The starting design is a nanobody that sits edge to edge with a strand near the C-terminus of serine acetyltransferase from Gammaproteobacteria. All structures and effects described here are computed, not measured.

Target: MFFLLRDLSKKFFIGLLFSYFYRIYNIIYGASIPLEVDIPKSTIFPHGIHGIFISKNAVIGERVTIYQQVTIGSNQNKSHKMFGAPKVGNDCVIGVGAKIIGNITIGNNVNFGSNVSVARDVPNDITVIVGEHRFIER

Starting nanobody: QLQLVESGGGLVQAGGSLRLSCTASGSTYSMGWFRQGPGKEREFVAYIIIRRNLLYYADSVKGRFTISRDNAKNTLYLQMNSLKSEDTAVYYCAAKVDDYDDEPSVWGKGTRVTVSS

This is the structural model for those sequences.
């Protein structure tokens, strides 16, 4: 459904009508994936687009897996050194609820664990995770 | 001035395990392990951003190596399991005191790990 509506929304002759359906589709799933971002057809959404937010200026590589509630967001402060949106390389896996923020470059074959928040460049072939929780009995 | 002291290196058979330790003389923003094998450039192994509890692993060690920290002792550990001959290297601890991208890392003197077949 996502790629069908996206492709129809880009067609010149009927694109205005389908752009409204595309917007409604994003709203229903609590998502924001602007048409300006060129999401490759090779992209996998294992649980659909639920809660996915992608900046219009983000760049997404081939064969990226994006789980639900992921944010690939820009830093919108023009005076900040990280002003701008992320560039994500090929073959990355972005786990549930991960946040990739700012004008940073993510290399190829990078895996993000659940709820990781990254605002720095990540080289190729890296796994980023949050460490284990402590369990404190009451 | 921040100082880093590594320990735990040694000779081990392939398939075996070692645990490296790195004790910092003061508070750090981040700490990690790098290694340099014979005739090779220094390469990234594992790293932690301490206050965010973010762990970074090179793909070559994922699933075999585990990084952990004892905050009370300012000590970083690298548990190395399923060791291979390729893991033979001098392992260096590195740390940054603050969250500045252009701040140079502070480096330890290294601890040698030799994995025999």
């Amino acid at each position: 459904m996502f790629f069908l509506l996206r492709d129809l929304s880009k067609k010149f002759f009927i694109g205005l009508l389908f752009s409204y359906f595309y917007r409604i589709y994003n709203i229903i799933y609590g998502a924001s994936i602007p048409l300006e971002v060129d999401i490759p057809k090779s992209t996998i959404f294992p649980h659909g687009i639920h809660g996915i937010f992608i900046s219009k200026n983000a760049v997404i590589g081939e064969r990226v897996t994006i789980y639900q509630q992921v944010t690939i967001g820009s830093n919108q402060n023009k005076s900040h050194k990280m002003f701008g949106a992320p560039k994500v390389g090929n073959d990355c896996v972005i786990g549930v609820g991960a946040k990739i923020i700012g004008n940073i470059t993510i290399g190829n074959n990078v895996n993000f664990g659940s709820n990781v928040s990254v605002a720095r460049d990540v080289p190729n072939d890296i796994t980023v995770i949050v460490g284990e929780h402590r369990f404190i009995e009451r | 001035q921040l100082q880093l002291v590594e320990s735990g290196g040694g000779l081990v058979q392939a398939g075996g395990s070692l645990r490296l330790s790195c004790t910092a003389s003061g508070s750090t923003y981040s700490m990690g392990w790098f290694r340099q094998g014979p005739g090779k450039e220094r390469e990234f192994v594992a790293y932690i951003i301490i206050r965010r509890n973010l762990l970074y692993y090179a793909d070559s060690v994922k699933g075999r190596f585990t990084i952990s920290r004892d905050n009370a002792k300012n000590t970083l550990y690298l548990q190395m399991n399923s060791l291979k001959s390729e893991d033979t290297a001098v392992y260096y601890c590195a740390a940054k005191v603050d969250d500045y991208d252009d701040e140079p890392s502070v480096w330890g003197k290294g601890t040698r790990v030799t994995v025999s077949s």

Numbering is sequential along each chain and follows no antibody scheme. The binder's N53, L55, Y57 and D59 form backbone hydrogen bonds with the target's G131, I129, T127 and D125, respectively. Binder F44, L54, L55, Y56 and Y57 cover hydrophobic side chains on and beside that strand, while binder D99 and D101 form salt bridges with target R120.

The first variant, Y to V at position 56, is predicted to impair binding severely. The tyrosine, just past CDR2, rests against target I126 and V128, and with valine no reliable pose emerges. Valine suits a strand, but it may be too short to cover this patch as the ring does.

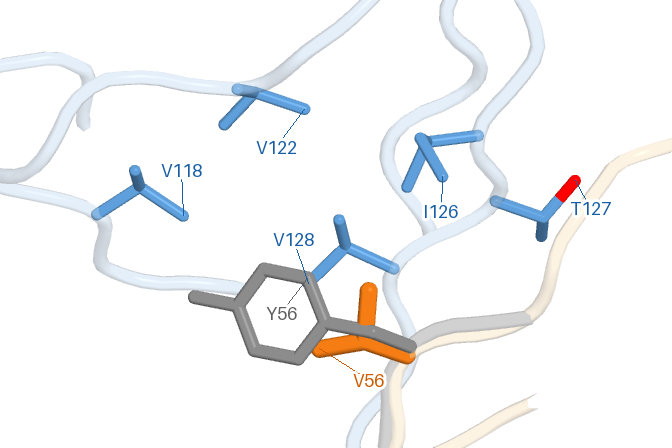
Y to V at binder position 56 near target I126 and V128, with the old side chain gray, the new one orange and target residues blue. Only one of the repeated predictions is pictured each time, with dashes for its possible hydrogen bonds; the text goes by what most predictions agree on, which may be fewer bonds.

Changing N to Y at position 53 also brings a large predicted loss of binding. This CDR2 asparagine lies against target G131 and makes a second hydrogen bond to its backbone, beyond the main-chain pairing. The tyrosine variant cannot be placed with confidence, perhaps because a ring cannot reproduce that short polar contact.

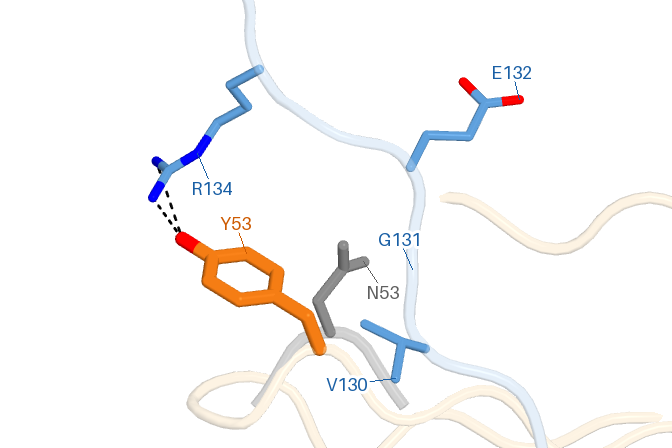
N to Y at binder position 53, beside target G131 and E132.

Combining N to G at position 53 with Y to S at position 100 is expected to impair binding greatly. Glycine leaves no side chain to meet target G131, while the CDR3 tyrosine has no stable contact to lose. The pose is uncertain, and this variant alone cannot separate the two effects.

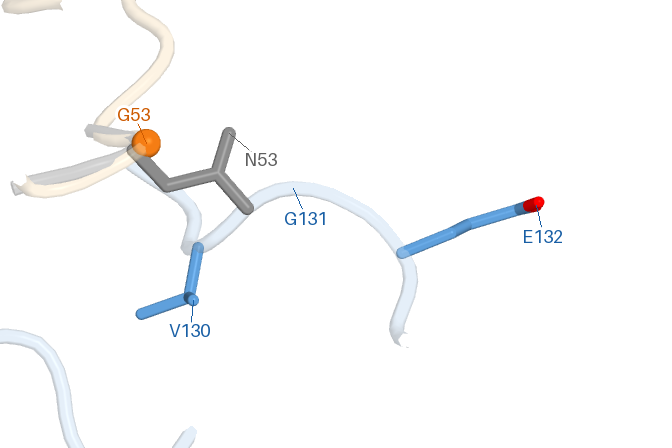
N to G at binder position 53, overlaid on the earlier pose near target G131.

With N to F at position 53, predicted binding is again far weaker. Phenylalanine has no polar group to offer the backbone of target G131, and no dependable pose results. This supports the idea that the site prefers a compact amide.

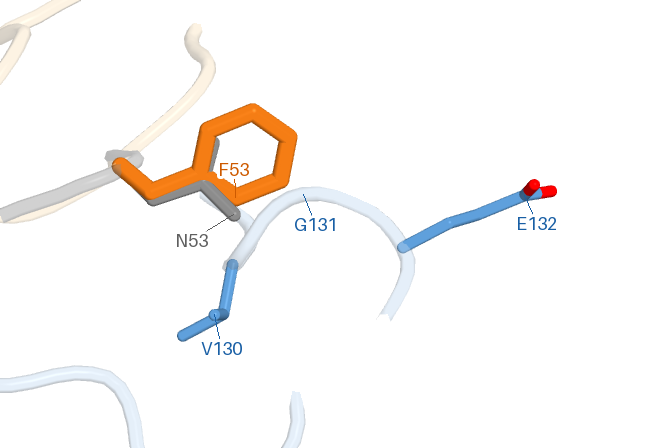
N to F at binder position 53, overlaid on the earlier pose near target V130, G131 and E132.

Mutating Y to F at position 29 leaves predicted binding about the same. The CDR1 tyrosine only grazes target R120, whereas phenylalanine lies against it. The closer contact brings no clear benefit, so the start remains the best design so far.

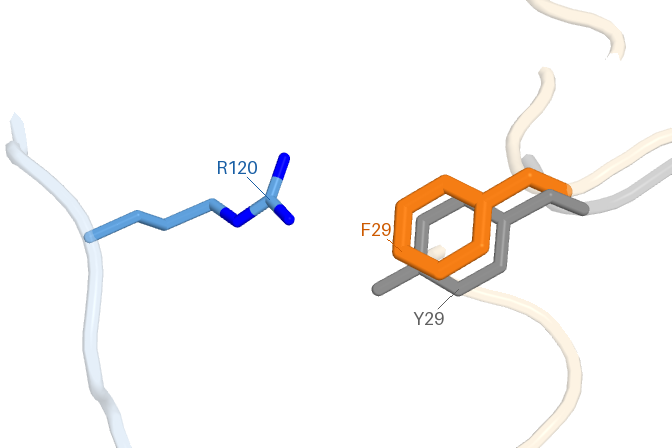
Y to F at binder position 29, beside target R120.

Together, N to Q at position 53 and Y to H at position 56 are predicted to impair binding sharply. Glutamine lengthens the side chain beside target G131, and histidine offers target I126 and V128 a smaller, more polar ring. Either could explain why the binder finds no clear placement.

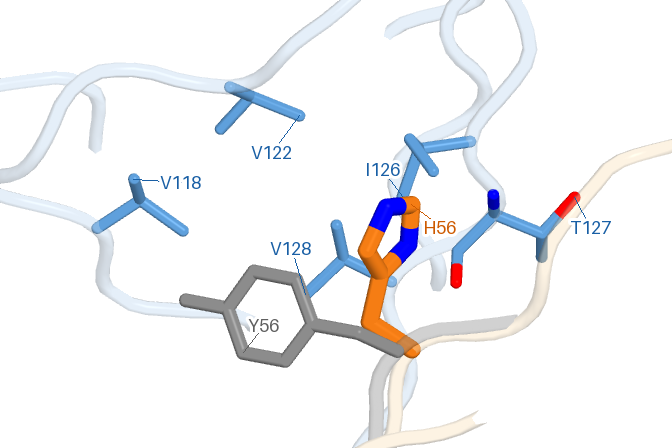
Y to H at binder position 56, overlaid on the earlier pose near target I126 and V128.

The mutation L to D at position 55 strongly impairs modelled binding. Leucine pairs with the backbone of target I129 and nestles against I129 and G131. The variant has no trustworthy pose, plausibly because aspartate forms strands poorly and brings a charge to a nonpolar surface.

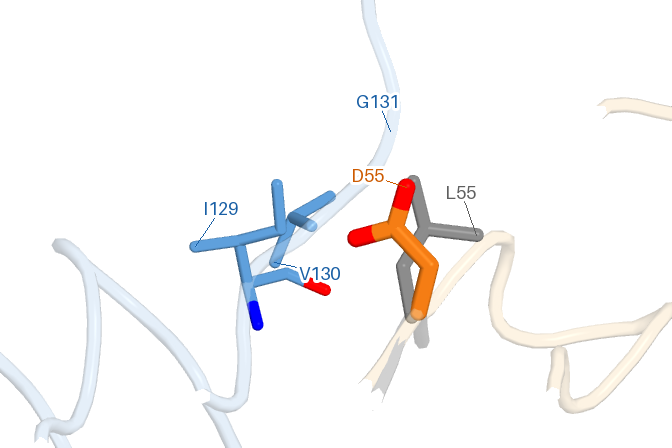
L to D at binder position 55, overlaid on the earlier pose near target I129 and G131.

In CDR3, D to W at position 99 is predicted to make binding much worse. Aspartate forms a salt bridge with target R120, which a bulky, neutral indole cannot replace. That loss is a likely cause, although the new pose is unresolved.

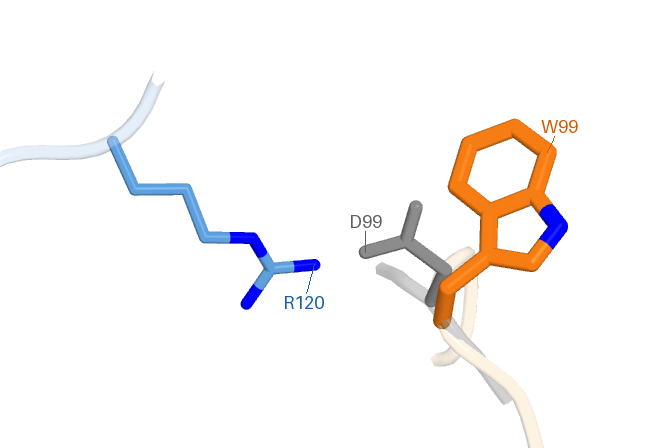
D to W at binder position 99, overlaid on the earlier pose near target R120.

For R to L at position 52, the prediction is badly impaired binding. This CDR2 arginine merely brushes target S117, yet the leucine variant has no convincing pose. The contacts do not explain so large an effect.

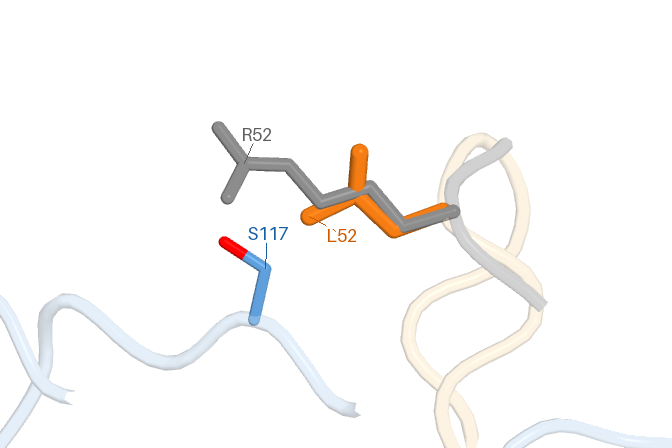
R to L at binder position 52, overlaid on the earlier pose near target S117.

The mutation R to E at position 52 is predicted to improve binding. A marginal contact with target S117 gives way to a salt bridge with target R120, and binder I49 now leans on that arginine too. Since leucine also removes the positive charge, the gain probably comes from adding the acid. E52 is carried forward.

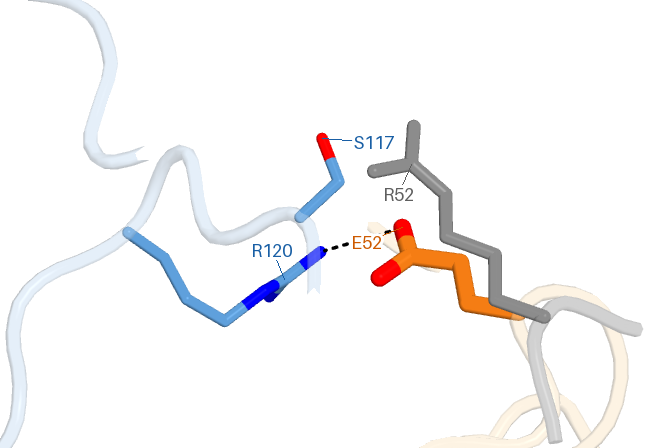
R to E at binder position 52, with target S117 and R120.

On that background, L to F at position 54 is expected to impair binding heavily. Leucine here fits against target V116 and V130. Phenylalanine is also hydrophobic but yields no reliable pose, suggesting that shape matters in this spot.

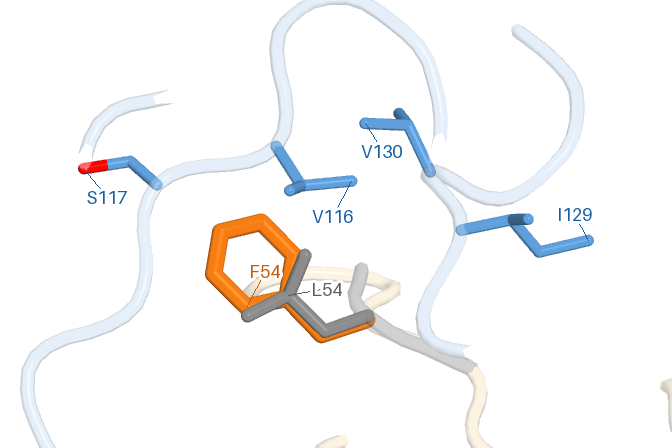
L to F at binder position 54, overlaid on the earlier pose near target V116 and V130.

Pairing L to I at position 54 with Y to V at position 56 gives far poorer predicted binding than the best design so far. Isoleucine loses the packing against target V116 and V130 and only skims S117, V128 and I129. Valine still reaches target I126 and V128, but given its earlier result alone, both mutations may contribute.

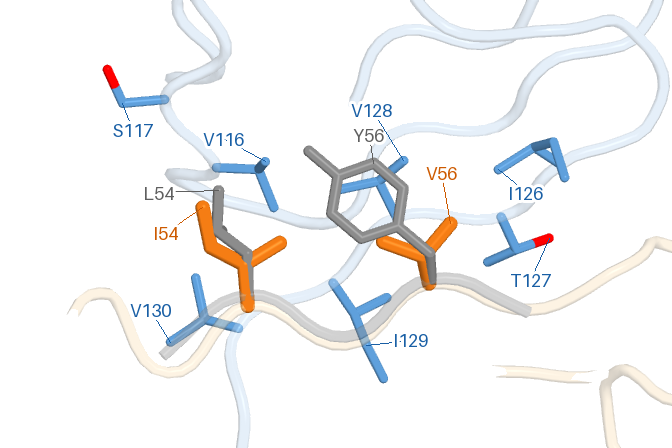
L to I at binder position 54 and Y to V at 56, with target V116, I126, V128 and V130.

A variant with I to P at position 49 and Y to R at position 56 is predicted to impair binding drastically. Isoleucine contacts target R120 and tyrosine covers target I126 and V128, but their replacements cannot be located with confidence. Proline may distort the start of CDR2, and arginine would put a charge on a hydrophobic patch.

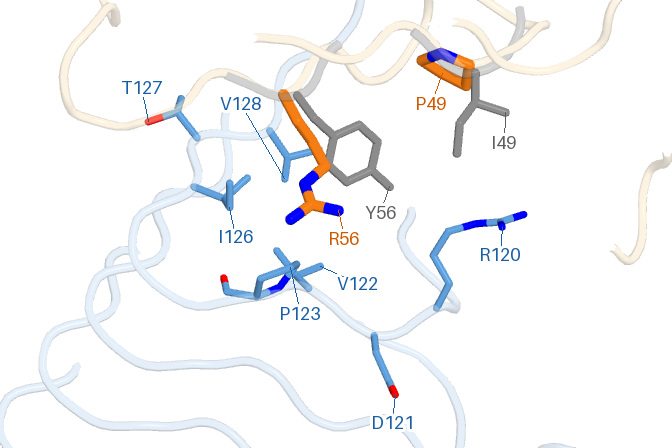
I to P at binder position 49 and Y to R at 56, overlaid on the earlier pose near target R120, I126 and V128.

Making Y to D at position 29 along with Y to S at position 100 improves predicted binding. Y29, which hydrogen bonds to target R120 in the E52 design, becomes an aspartate with no lasting contact, and position 100 has none before or after. Elsewhere, binder L54 gains contact with target V128, while binder K96 comes near the like-charged R120. Extra negative charge may suit this region, but the contacts give no clear explanation and neither mutation can be credited alone. Both are kept.

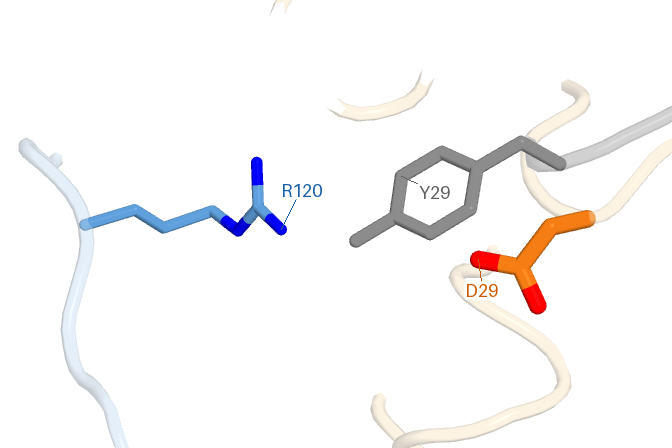
Y to D at binder position 29, with target R120.

Next, I to Y at position 49 is predicted to improve binding further. Both residues lie against target R120, but an aromatic ring may offer arginine a broader, more favorable face. Binder K96 is also no longer close to R120, which could ease repulsion. Y49 joins the best design so far.

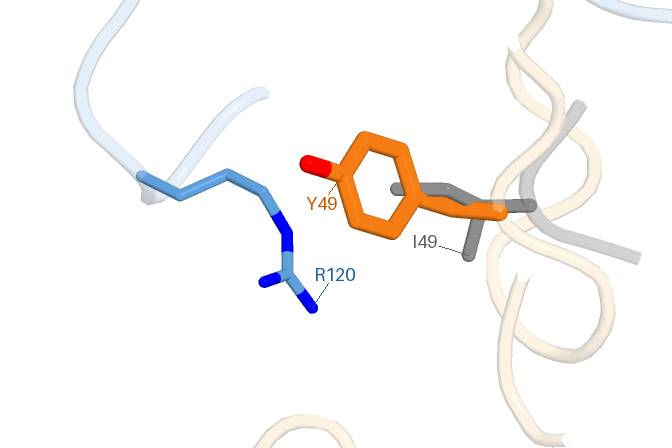
I to Y at binder position 49, beside target R120.

Adding N to R at position 53 and D to W at position 99 greatly impairs predicted binding. Arginine keeps the main-chain pairing with target G131 but trades the other contacts there for a hydrogen bond to the backbone of target E132. Tryptophan loses the salt bridge and hardly reaches target R120. Binder D59 gains a hydrogen bond to target N109, yet like charges draw together: binder D59 with target D125, and binder K96 with target R120. The blame cannot be divided, and neither mutation is kept.

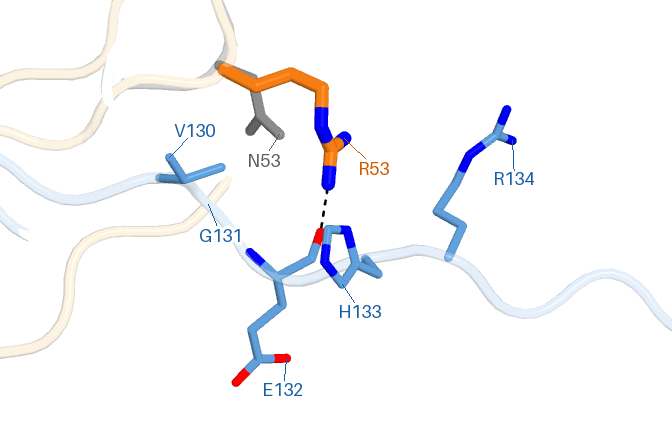
N to R at binder position 53, with target G131 and E132.

The best design overall carries D29, Y49, E52 and S100, and is predicted to bind far better than the start, with a confidently modelled interface.

Final nanobody: QLQLVESGGGLVQAGGSLRLSCTASGSTDSMGWFRQGPGKEREFVAYIYIRENLLYYADSVKGRFTISRDNAKNTLYLQMNSLKSEDTAVYYCAAKVDDSDDEPSVWGKGTRVTVSS

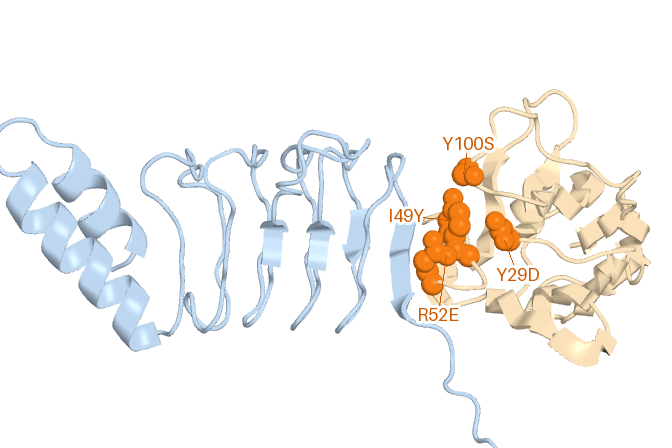
The final complex, with the target pale blue, the binder pale orange and side chains that differ from the start as orange spheres.

For this target, the predictions favor a binder strand that pairs through positions 53, 55, 57 and 59 with the target backbone from G131 to D125. They favor asparagine at binder position 53, leucines at 54 and 55, and tyrosine at 56 over target V122, I126 and V128, with binder F44, Y57 and K62 adding packing. Around target R120, they prefer acids at binder positions 52 and 99 and a tyrosine at 49. They argue against resizing N53, reshaping L54, putting small or charged residues on the hydrophobic contacts, or giving up the salt bridge from D99.